# Side-chain variation in a nanobody directed at TmoT

The target is the response regulator protein TmoT from Gimesia.

Target sequence: MNLTRENKVYIIDDDTDVAQSTVTLLETQGLKTALFNSAEAFLTETAPGISGCVVSDYELKGNWNGIDLLRKTQALGYRVPFIVASGSMNHSAQMTAKKSGAFAILEKPYPAQVLFETIHAALNHQDRHFPE

Starting nanobody, numbered sequentially along the chain: EVQLVESGGGLVQPGGSLRLSCAASGFTISSFATSWVRQAPGKGLEWIGMITTLGLINYNPSLKSLVTISRDNSKNTLYLQMNSLRAEDTATYYCTALQSTLSNRRDGTEYWGQGTTVTVSS

A model of the two together, with the target as the first chain:
Amino acid sequence: MNLTRENKVYIIDDDTDVAQSTVTLLETQGLKTALFNSAEAFLTETAPGISGCVVSDYELKGNWNGIDLLRKTQALGYRVPFIVASGSMNHSAQMTAKKSGAFAILEKPYPAQVLFETIHAALNHQDRHFPE
Amino acid sequence: EVQLVESGGGLVQPGGSLRLSCAASGFTISSFATSWVRQAPGKGLEWIGMITTLGLINYNPSLKSLVTISRDNSKNTLYLQMNSLRAEDTATYYCTALQSTLSNRRDGTEYWGQGTTVTVSS
């Protein structure tokens, strides 16, 4: 019932086995997660006021890739940092990602430690208290 | 005790270049994920990028072509090279160090330097 502790890692990945392995790894490190197997499921089940960060594959089944999702979340007023993971992006997708406002892009394959450190950087960036 | 001290800021003309340094003490810099973050006057924080504990570098995609992050482990120092500077690059630049590992299962503790100010002005 305490809403001030809702930081989650929101994972969008249409590969169920890979996604579950990622969830298990993150949760053993004490991170809370929510898994979505499509961009549409994420948008249906969440609201712009969520806190935490998003880790989305670029390559998603259906009409939307991970950059399309990022741009939609920005248009809807989401403020969570958005990490895009990709095995390969063509030149157009790379240019779009650079202008999209993604927090970071992770090139697959990446070590689990890189994912953890990027997630923690994203969470800490959102949750800053600066004495100014 | 963990300390981070940024240096190399100052006044620079548009189009100029600048290299910022972040000297670490109290820990081995390669054992932490280390980052650069900036804050322009009256604006929020903007993450620039990081070097992971494995030596891989992630950048804010909007800044990737504008900056280069590097580290010299023998000097325990993180660097930020900035080229073709513009007025909007005027900011206080901070380095950070994040202690987070799979084997420790620790929450990420993040240490901050006090910052170094860069002013890009004619």

No experimental data stand behind these structures and binding outcomes; all are predictions.

## 1. R105H and R106H

As a result of R105H and R106H, predicted affinity is gained, and this variant becomes the running best. In the binder's CDR3, R105 only grazes target T28 and Q29, and R106 has no steady contact; both histidines brush target H120. Contacts this light do not explain the gain, although reduced positive charge may contribute.

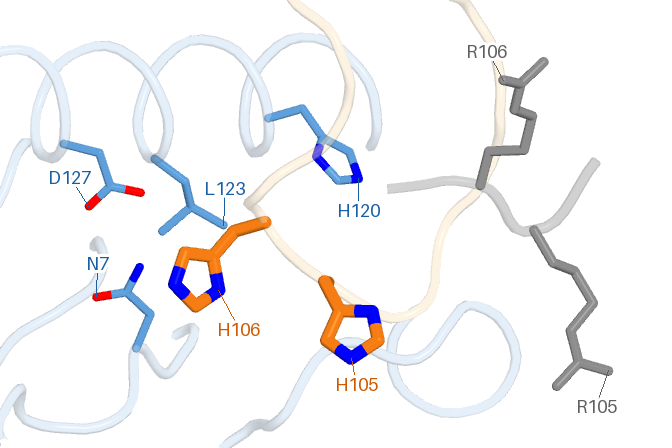
R105H and R106H near target H120 and L123, with the old binder laid onto the new pose (old side chains gray, new orange, target residues blue). These views use one predicted model apiece and draw its polar contacts as dashes; the description keeps to bonds found in a majority of the models.

## 2. T53R

Variant T53R has far lower predicted affinity than the running best. T53, in CDR2, rests against target E117 and hydrogen-bonds to it through backbone and side chain. The arginine variant has no reliable bound position: despite its complementary charge, arginine probably cannot reproduce threonine's short-range geometry.

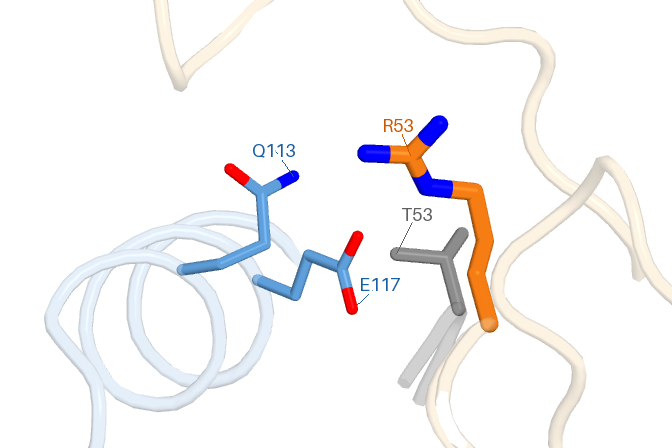
T53R beside target Q113 and E117, laid onto the earlier pose.

## 3. A33L, L54I, L56F and H105Y

Carrying A33L, L54I, L56F and H105Y, the binder is expected to attach more firmly, and it becomes the running best. In CDR1, L33 keeps alanine's contact with target E117. In CDR2, I54 adds target V114 to P111 and Q113, while F56, like the leucine before it, covers P111 and V114. Y105 exchanges a glancing contact with target H120 for packing against T4 and L123. Fuller nonpolar packing plausibly helps, but no single mutation can be credited.

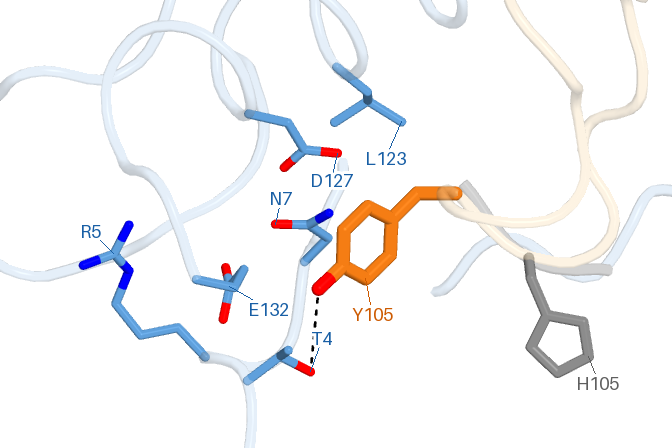
H105Y among target residues including T4 and L123.

## 4. L33N

With L33N, much of the predicted affinity is lost. Leucine lies against target E117, whereas the variant adopts a different pose in which asparagine merely skims target Q74 and S100. A polar amide may be poorly accommodated beside E117.

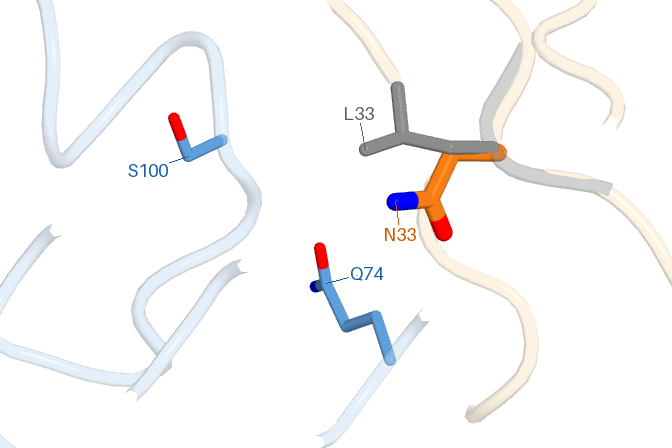
L33N near target Q74 and S100, with the old binder laid onto the new pose.

## 5. I54V

For variant I54V, computed affinity is lower than for the running best. Isoleucine spans target P111, Q113 and V114, but valine retains only Q113. One carbon smaller, it apparently falls short of the nonpolar patch.

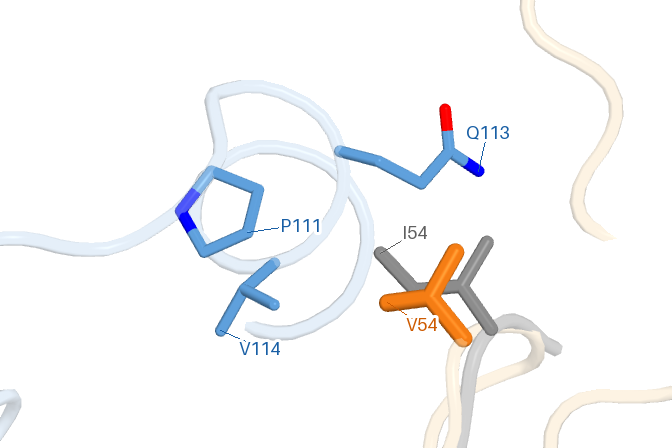
I54V beside target P111, Q113 and V114.

## 6. F56M and H106N

Bearing F56M and H106N, the binder is predicted to attach far less firmly. No dependable complex emerges. Because F56 covers target P111 and V114 while H106 only brushes target T4, loss of the phenyl ring is the likelier cause, though the mutations are not separated.

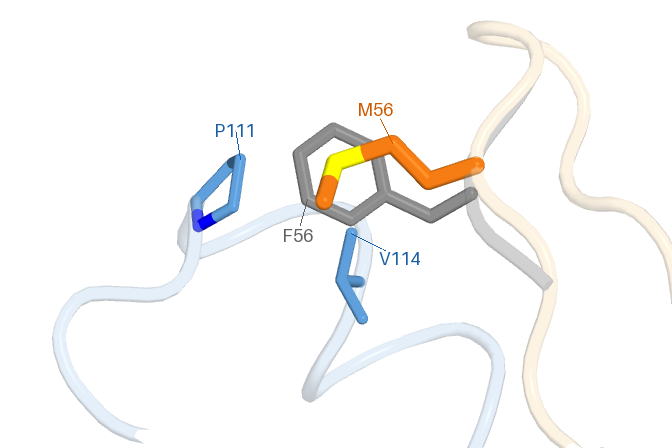
F56M beside target P111 and V114.

## 7. L98S, S100L, T101L and L102Q

As a result of L98S, S100L, T101L and L102Q, all in CDR3, modelled affinity falls. Position 98 trades packing against target H120 and N124 for a hydrogen bond to N124. Leucine at 102 lies against target Q29, L31, F116 and H120, whereas glutamine scarcely reaches Q29. L100 adds target H120 to its E117 contact, and L101 finds no steady partner. The lost nonpolar packing seems to outweigh the additions.

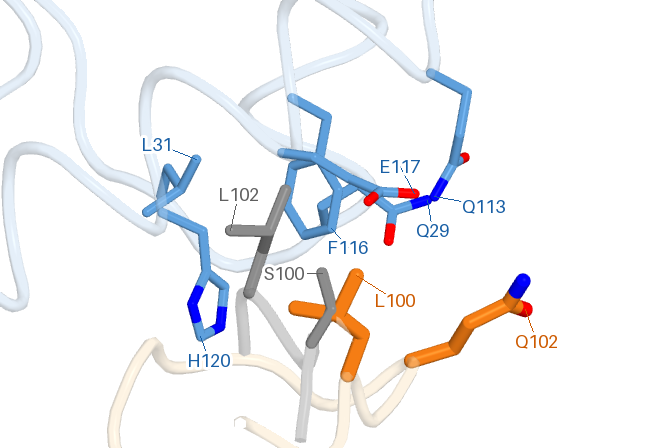
S100L and L102Q with target Q29, L31, F116, E117 and H120.

## 8. T53K

Variant T53K falls far below the running best in predicted affinity. Threonine's hydrogen-bonded fit to target E117 gives way to an uncertain placement. As with arginine, a long cationic side chain appears to be no substitute for a compact hydroxyl.

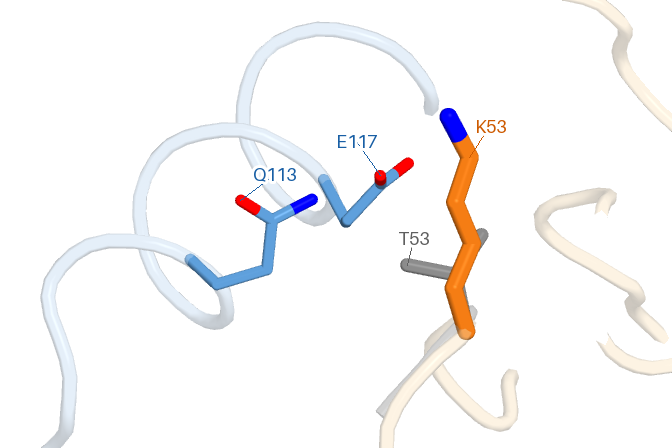
T53K beside target Q113 and E117.

## 9. L33A

Carrying L33A, the binder is expected to hold more firmly, and this return to alanine becomes the running best. Position 33 still touches target E117. Nearby, binder M50 shifts from target T118 back to E117, and binder T52 regains target V114, suggesting that the smaller residue lets CDR2 settle against the helix.

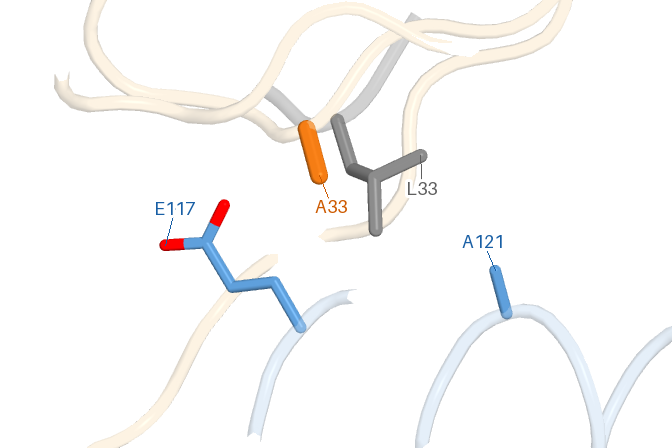
L33A beside target E117 and A121.

## 10. M50H, T53H, F56L and Y105I

With M50H, T53H, F56L and Y105I, predicted affinity drops sharply. The original residues engage target E117 and A121 (M50), E117 (T53), P111 and V114 (F56), and L31 (Y105); the variant cannot be placed reliably. Given the earlier results at position 53, losing threonine may suffice, but the other mutations could contribute.

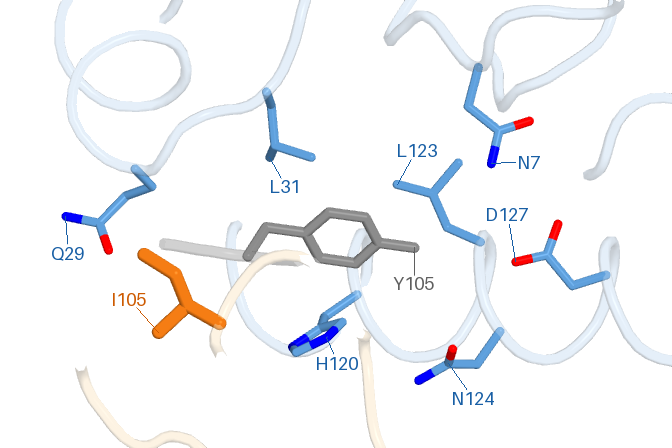
Y105I near target L31, H120 and L123, laid onto the earlier pose.

## 11. T53Y, F56W, S100N and G108M

The variant with T53Y, F56W, S100N and G108M has far lower computed affinity than the running best. Its binding mode is unresolved. Binder S100 and G108 make only glancing contacts beforehand, so the likelier problem is added bulk in CDR2, where T53 meets target E117 and F56 meets target P111 and V114.

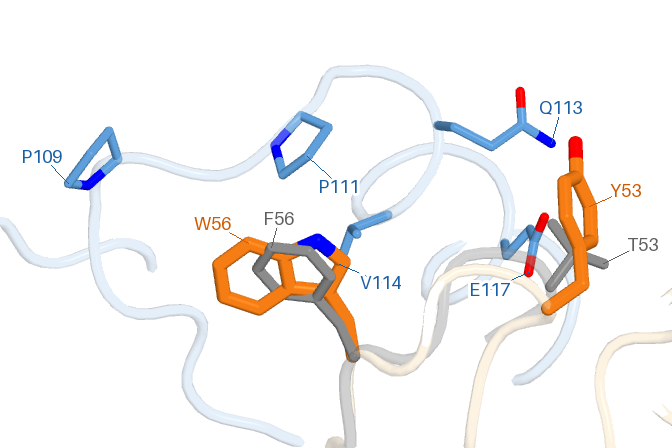
F56W and T53Y near target P111, V114 and E117, laid onto the earlier pose.

## 12. L102I and Y105D

Bearing L102I and Y105D, the binder is predicted to attach about as firmly, and the running best is unchanged. L102 only grazes target Q29 in that design, whereas I102 lies against target L31, F116 and H120. Aspartate at 105 gives up tyrosine's contact with L31. The effects may cancel, or both may be small.

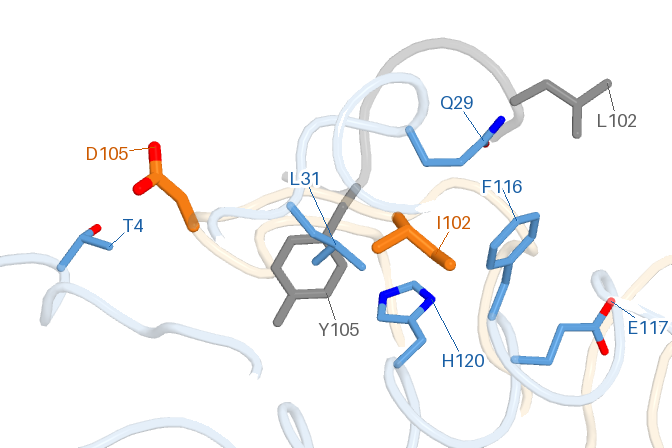
Y105D and L102I near target L31, F116 and H120, with the old binder laid onto the new pose.

## 13. T53I, L98T, S103P and Y105F

As a result of T53I, L98T, S103P and Y105F, much predicted affinity is lost. No trustworthy pose remains. Isoleucine keeps threonine's branching but lacks the hydroxyl that bonds to target E117. The other mutations alter packing against target H120 (L98) and L31 (Y105), and proline may constrain CDR3, so the cause is ambiguous.

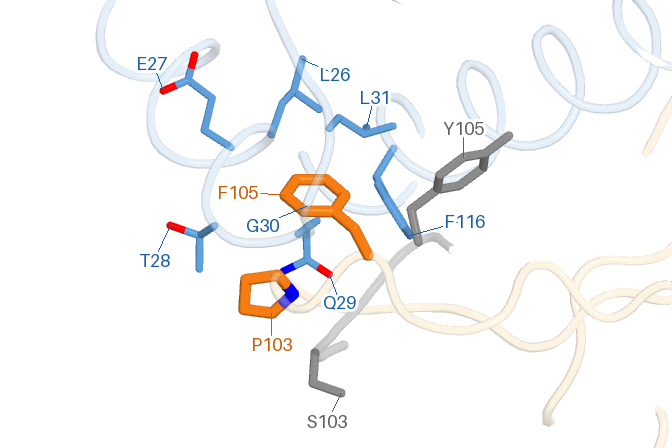
Y105F and S103P near target Q29, L31 and F116, laid onto the earlier pose.

## 14. M50E and I54L

Relative to the running best, the variant with M50E and I54L has far lower modelled affinity. Its placement is uncertain. M50 rests on target E117 and A121, so glutamate there would probably bring like charges together. Leucine may also lose the contact I54 makes with target V114, but the starting design tolerates it, making M50E the stronger suspect.

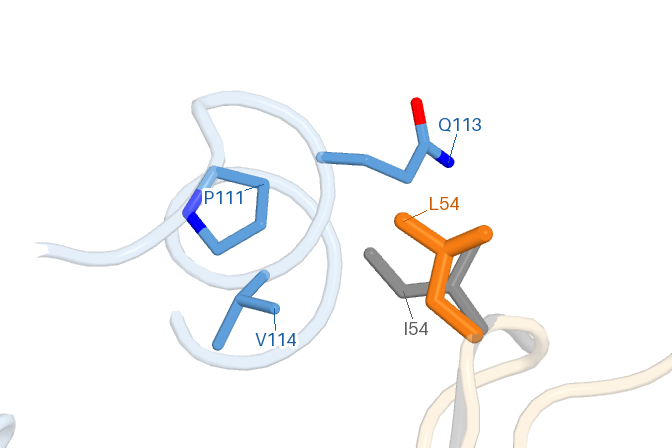
I54L beside target P111, Q113 and V114, laid onto the earlier pose.

## 15. L98S

Carrying L98S alone, the binder is expected to attach far less firmly. Leucine leans on target H120, and the serine variant finds no convincing pose, which suggests that nonpolar bulk matters here. The milder loss in trial 7, which includes L98S, may reflect binder L100 covering H120, although the backgrounds differ.

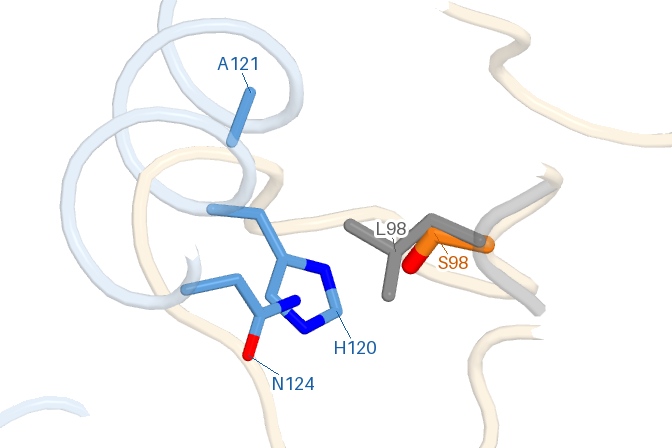
L98S near target H120, A121 and N124, laid onto the earlier pose.

## 16. I54M and Y105T

With I54M and Y105T, predicted affinity declines. Methionine keeps target P111 and Q113 but loses V114, and threonine gives up target L31, only skimming Q29. New packing by binder L102 against target Q29 and Q113 apparently fails to compensate.

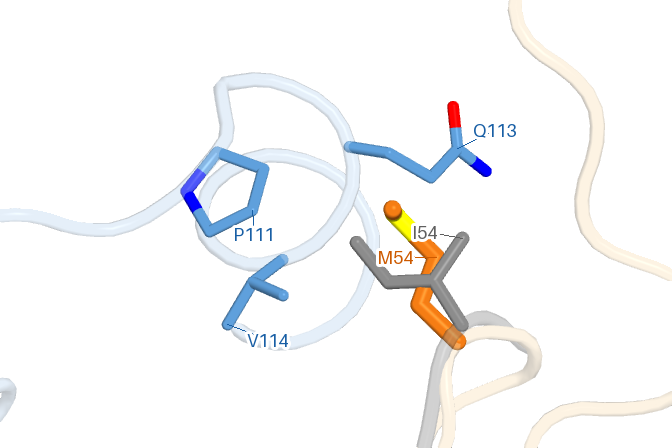
I54M beside target P111, Q113 and V114.

## The final design and the target's preferences

The best design overall comes from trial 9. It carries L54I, L56F, R105Y and R106H, and is predicted to bind far better than the start, with a confidently modelled interface.

Final sequence: EVQLVESGGGLVQPGGSLRLSCAASGFTISSFATSWVRQAPGKGLEWIGMITTIGFINYNPSLKSLVTISRDNSKNTLYLQMNSLRAEDTATYYCTALQSTLSNYHDGTEYWGQGTTVTVSS

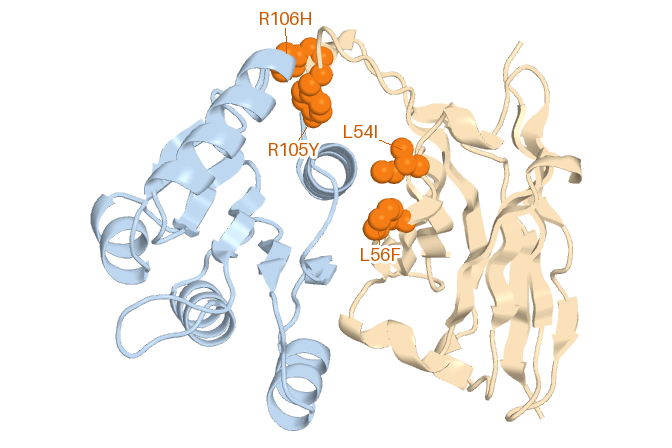
The final complex, with the target pale blue, the binder pale orange and side chains differing from the start as orange spheres.

The predictions favor a close fit around target E117: binder T53 for hydrogen bonding, a small alanine at 33 and uncharged methionine at 50. On target P111 and V114 they favor isoleucine at binder position 54 and, less certainly, phenylalanine at 56. Target H120 is best served by binder L98, while target L31 appears to accept packing from either binder Y105 or I102.

Several binder contacts remain untested, including N58 hydrogen-bonding to target T118, E110 forming a salt bridge with target R128, and framework W47 resting on target F103, A104 and H125.

In the binder, the predictions disfavor long cationic residues at 53, asparagine at 33, valine at 54 and serine at 98. Combined mutations also argue, more tentatively, against any other tested replacement of T53 and against an acidic residue at 50.